The target was a bacterial DUF5679 domain-containing protein.

Target sequence: MAVESLPNFTPMARRHWTSIPAGVRQKLLSNVWCGECRAEVTITEFRGRVDQGDLLLEGKCSECGAEVARVIEAG

Starting binder: GLPYPISIARLAEPNPGRNIVIEAASEAELRRALDLNRRLRRESGLSSEERVARLQREFADDPDIRVHLQ

Predicted structure:
């Protein structure tokens, strides 16, 4: 399997992210809540780290550029 | 600090398209809600709807935090 370059991910976050099937990853990127838009948006320009055992993605709203974030819980 | 609002999805749930959303006025409030959500996650049988209801009850009197299900 080809490994994506994830320069803004910590090593542990990269491992967690790449373990998720690609179709699921796409859904997780496209249903993030933006408080400015009051809607689900796509997260862009995101970075990844582990926060208290969960994968945290931090980036920008695709529609307005406001900061948005997503926690992905493994268990 | 953590960016907020924060959307939470759990890979183990049958319906991963339903997100718990936590909106907080401060990182301290966000951390409190995330900590409670993590504790509730350890209880078996709770649906996303049940966890949201528990979070909403805990923070019902706190104007600086809102929890909802998408």
């Amino acid at each position: 399997m080809a490994v994506e370059s994830l320069p803004n991910f910590t090593p542990m976050a990269r491992r967690h992210w790449t373990s998720i099937p690609a179709g699921v990853r796409q859904k997780l990127l496209s249903n993030v809540w933006c408080g400015e838009c009051r809607a689900e948006v796509t997260i862009t320009e995101f970075r990844g780290r582990v926060d208290q055992g969960d994968l945290l993605l931090e980036g920008k709203c695709s529609e307005c550029g406001a900061e948005v974030a997503r926690v992905i819980e493994a268990g | 600090g953590l960016p907020y609002p924060i959307s939470i999805a759990r890979l183990a749930e049958p319906n991963p398209g339903r997100n718990i959303v936590i909106e907080a006025a401060s990182e301290a409030e966000l951390r409190r809600a995330l900590d409670l959500n993590r504790r509730l996650r350890r209880e078996s049988g709770l649906s996303s709807e049940e966890r949201v209801a528990r979070l909403q009850r805990e923070f019902a009197d706190d104007p600086d935090i809102r929890v909802h299900l998408q």

All structures and binding outcomes here came from computation, not from experiment.

Round 1 introduced I6V and Q70D, and computed binding went up. Binder Val6 kept isoleucine's contacts with target Ala69 and Val71 and added Arg70. Binder Asp70 still lay against target Trp33 and now reached Glu40, despite their like charges. Neither mutation could be credited separately, and both were carried forward in the new parent.

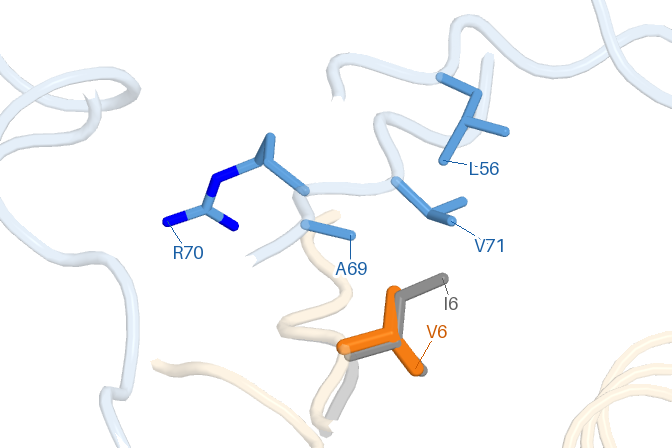
I6V, with the old side chain in gray, the new one in orange, and target Leu56, Ala69, Arg70 and Val71 in blue. Each close-up shows one of several predicted models, with close polar atoms joined by dashes; a bond that most other predictions lack is treated as absent in the text.

Round 2 paired I8K with H68A and underperformed heavily in silico. In the parent, Ile8 rested on target Val71 and Glu73, and His68 on target Trp33. The variant could not be placed reliably, so lost packing was only a possible explanation.

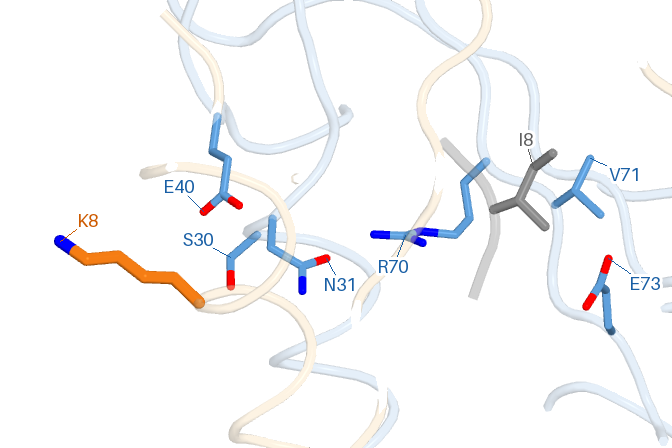
I8K, overlaid on the parent's pose, near target Arg70, Val71 and Glu73.

In round 3, S7F and N19T greatly reduced predicted binding. Binder Ser7 had paired its backbone with target Ala69 and Val71 and hydrogen-bonded to the Trp33 backbone, while binder Asn19 had bonded to target Asn31 and Arg70. No dependable complex emerged. Phenylalanine may have crowded the strand pairing, or threonine may have fallen short of its partners.

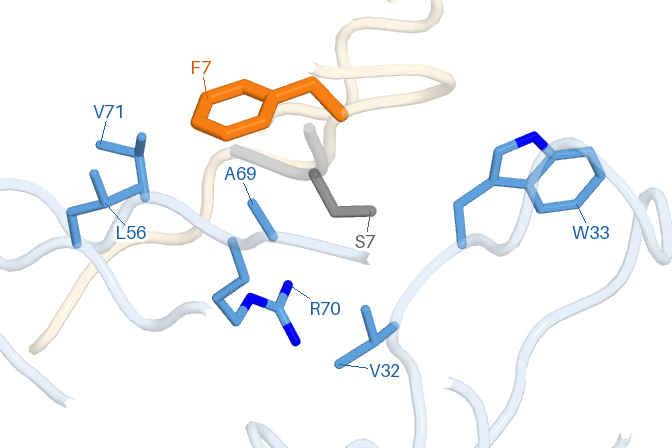
S7F among target Val32, Trp33, Ala69 and Val71.

With R10N and N37H, round 4 outperformed the parent in silico. Binder Asn10 traded arginine's hydrogen bond to the target Gly75 backbone for one to Glu73, and binder His37 preserved a bond to that same glutamate. The new bond may have outweighed the losses, which included binder Arg51's salt bridge to target Glu73. Both mutations were kept.

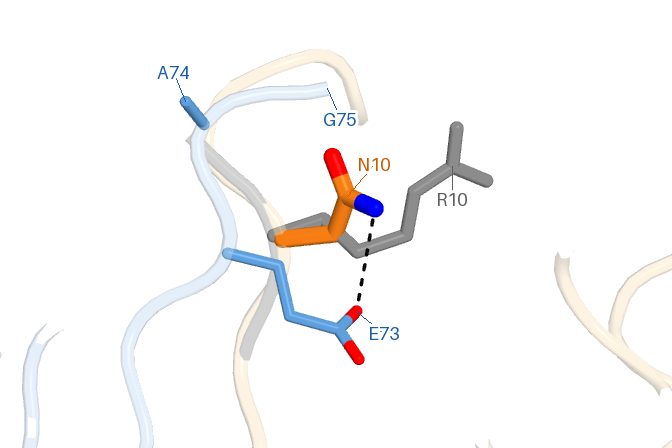
R10N beside target Glu73, Ala74 and Gly75.

Round 5 tried P5A and S7E, and computed binding went down. Binder Glu7 gained a salt bridge to target Arg70 but sat near the negative Glu40, and binder Asn19 lost its bonds to target Asn31 and Arg70. Alanine also gave up proline's contact with target Val68. The new bridge apparently did not repay these costs.

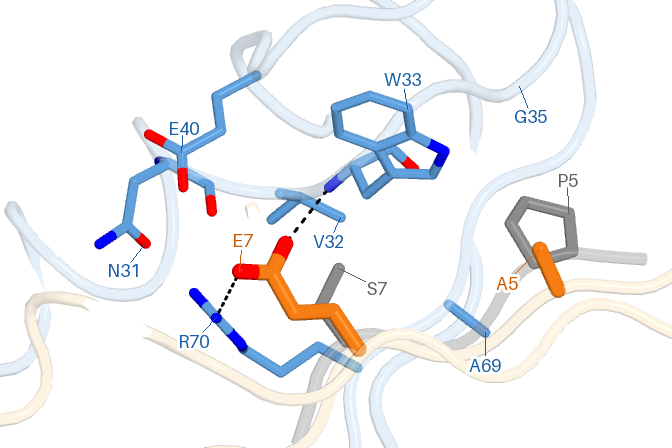
S7E and P5A with target Trp33, Glu40, Ala69 and Arg70.

The round 6 variant, I8R with V21A, was far inferior by the score. Its placement was too uncertain to read new contacts. Binder Ile8 had covered target Val71 and binder Val21 had touched target Trp33, so a charged residue and a smaller one plausibly weakened both hydrophobic patches.

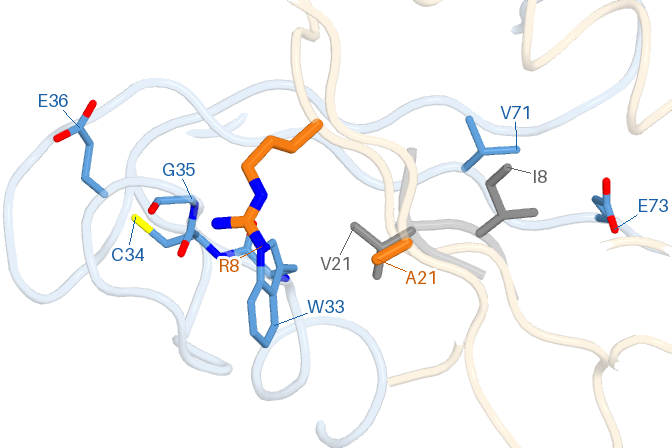
I8R and V21A, superimposed on the parent's pose, with target Trp33, Val71 and Glu73.

Round 7 combined N10L, L11N and G17Y, which reduced predicted binding. Binder positions 10 and 11 let go of the target, losing hydrogen bonds to Glu73 and nonpolar contact with Ile20 and Ile72. Binder Ala9 also lost its backbone bond to target Glu73, suggesting that the strand's end had loosened. The new Tyr17 did reach target Lys27.

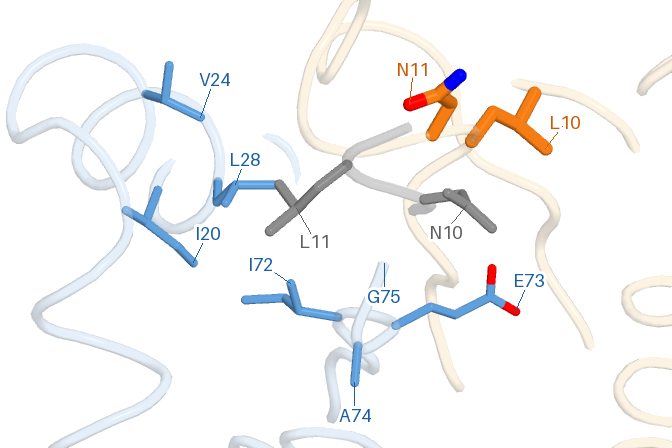
L11N and N10L near target Ile20, Ile72 and Glu73.

Round 8 made P5A and S7E again, now with E49A, and underperformed in silico. Binder position 49 had no lasting target contact before or after. As in round 5, Glu7 bridged to target Arg70 while binder Asn19 lost its hydrogen bonds, consistent with competition for that arginine.

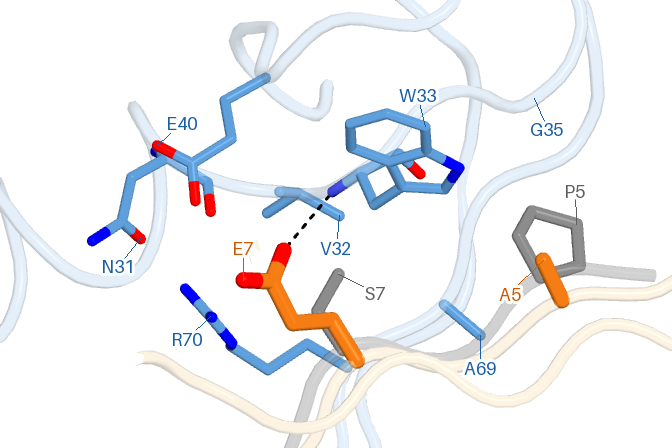
S7E and P5A beside target Asn31, Trp33, Glu40 and Arg70.

L11Y, N19H and H37K, in round 9, sent computed binding down. Binder Tyr11 retained leucine's contacts, and Lys37 formed a salt bridge with target Glu73, although binder Asn10 lost its bond there. Binder His19 only grazed target Asn31 and Arg70, perhaps because its ring could not reproduce the amide's hydrogen-bond geometry.

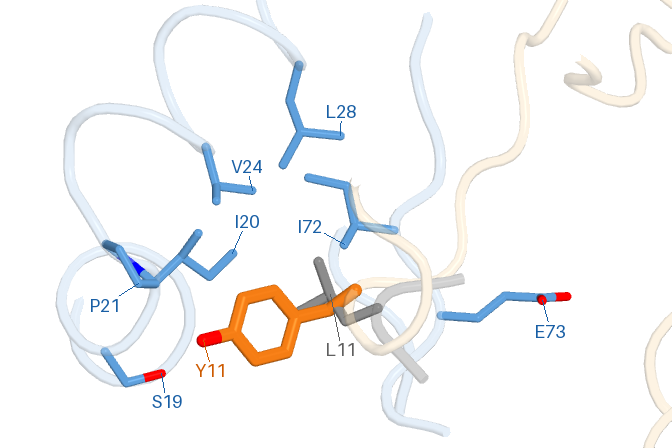
L11Y next to target Ile20, Val24, Leu28 and Ile72.

Round 10 brought N19Q, H37N and S48I, and predicted binding improved. Binder Gln19, still an amide, kept the bonds to target Asn31 and Arg70. The restored Asn37 bonded to target Glu73, and binder Arg51 regained its salt bridge there. Binder Ile48 made no stable target contact. The recovered bridge may have helped, but no mutation was isolated, and all three passed into the parent.

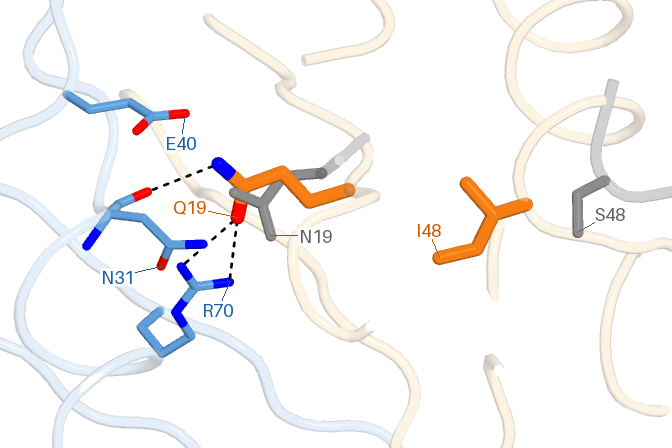
N19Q and S48I, shown with target Asn31, Glu40 and Arg70.

In round 11, I8L, R38Q and R42Y proved far inferior by the score. Binder Leu8 kept isoleucine's partners, though Val6 slipped off target Ala69, and binder position 42 stayed unengaged. Binder Gln38 bonded to the target Gln52 backbone but lacked arginine's salt bridges to Asp51 and Asp54. Losing the charge facing this acidic patch probably contributed.

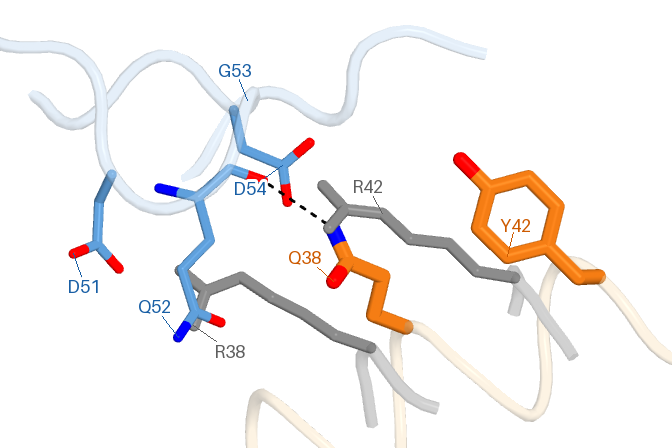
R38Q and R42Y with target Asp51, Gln52 and Asp54.

Round 12 tested N37Y and H68M, and predicted binding was reduced. Binder Tyr37 still hydrogen-bonded to target Glu73, and binder Met68 still touched target Trp33. Binder Arg51, however, lost its bridge to target Glu73, possibly displaced by the larger ring.

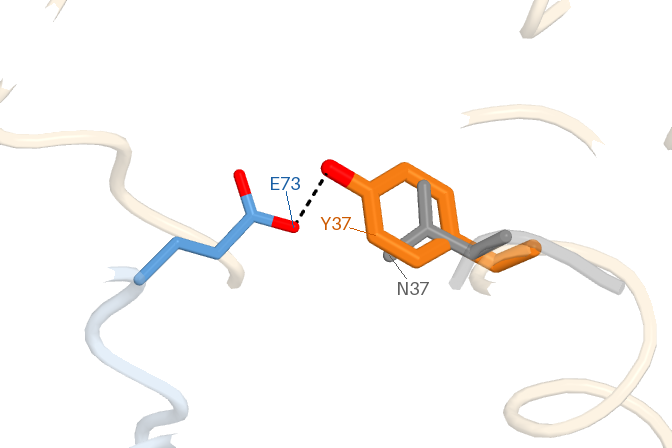
N37Y beside target Glu73.

The round 13 reversions, V6I and Q19N, left predicted binding essentially unchanged. Both positions kept their partners, although binder Ser7 lost a backbone hydrogen bond to target Arg70. Unless the effects cancelled, either residue served at each site. The parent was retained.

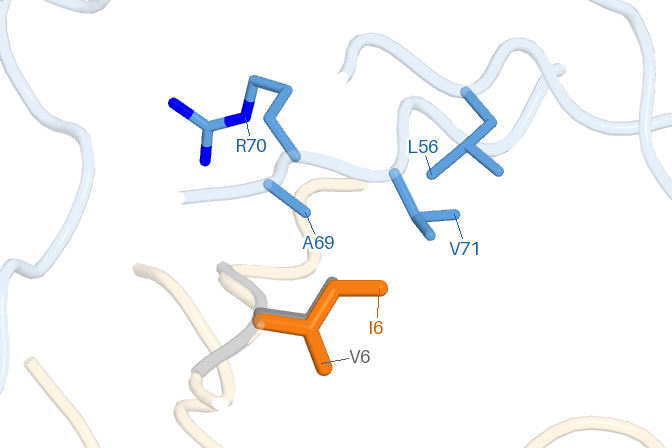
V6I among target Leu56, Ala69, Arg70 and Val71.

Round 14, carrying N10R and R38H, underperformed in silico. Binder Arg10 hydrogen-bonded to the target Gly75 backbone instead of Glu73. Binder His38 still touched target Gln52 but, being shorter than arginine and mostly neutral, did not bridge to Asp51 or Asp54. Either change could have been responsible.

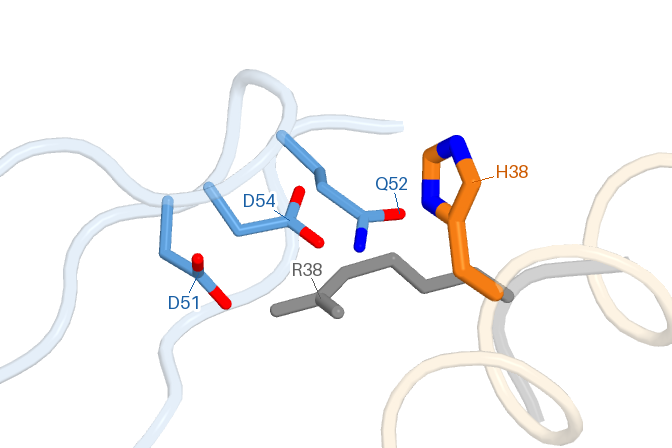
R38H facing target Asp51, Gln52 and Asp54.

After N10R, R42H and D70L in round 15, computed binding went down. Binder Leu70 kept contact with target Trp33 and Glu40 without the charge repulsion, and binder His42 had no steady partner. Binder Arg10 merely brushed target Glu73, so losing asparagine's hydrogen bond was a plausible cause, though binder Val6 and Arg38 also shifted contacts.

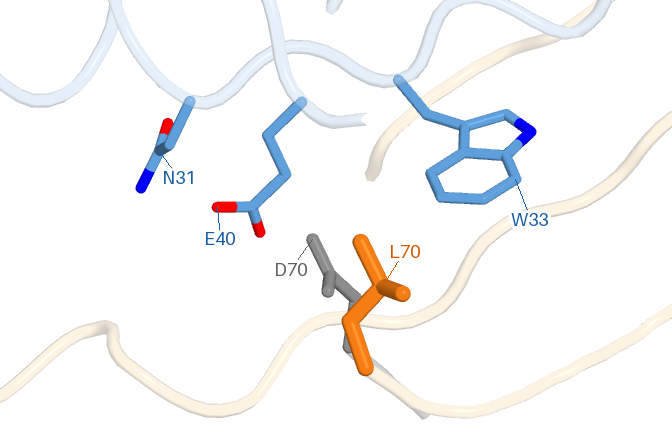
D70L near target Asn31, Trp33 and Glu40.

Round 16 joined I8W with D35T, and predicted binding was sharply reduced. Binder Trp8 kept isoleucine's contacts and added a hydrogen bond to target Glu73, but binder Asn37 lost its own, and binder Val6 left target Ala69. Binder Thr35 lacked aspartate's bond to target Gln52. Either that loss or crowding by tryptophan could have mattered.

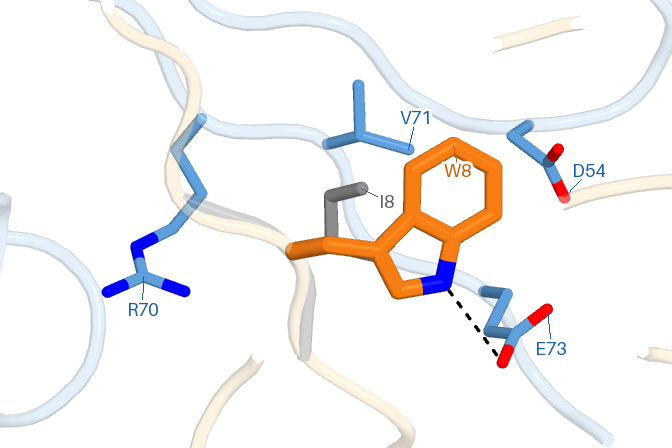
I8W with target Asp54, Arg70, Val71 and Glu73.

The best design was the round 10 variant, far superior to the start by the score and with a confidently predicted interface. It carried I6V, R10N, N19Q, S48I and Q70D.

Final binder: GLPYPVSIANLAEPNPGRQIVIEAASEAELRRALDLNRRLRRESGLSIEERVARLQREFADDPDIRVHLD

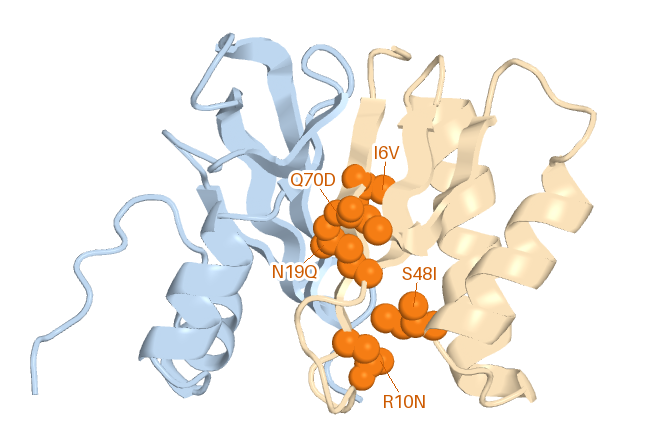
The whole final complex, with the target in pale blue, the binder in pale orange and side chains that differ from the start as orange spheres.

Overall, the predictions favored a binder strand whose backbone, at Ser7, Ala9 and the adjoining Leu11, paired with target Ala69, Val71 and Glu73. Along it they favored Pro5, valine or isoleucine at 6, a small serine at 7, isoleucine at 8, asparagine at 10, and a hydrophobic residue at 11 facing target Ile20 and Ile72. On one flank, an amide at binder position 19 bonded to target Asn31 and Arg70, while binder Val21, Glu23, His68 and Asp70 surrounded target Trp33. On the other, binder Arg31, Arg38, Arg41 and Arg51 complemented the acidic target Asp51, Asp54 and Glu73, supported by hydrogen bonds from binder Asp35 and Asn37.

Because mutations always came in groups, preferences at single positions remained inferences. With that caution, the predictions favored avoiding bulk or negative charge at binder position 7, replacement of Ile8, a small polar residue at 11, loss of the amide at 19, smaller side chains at 21 and 68, and loss of the positive charge at 38.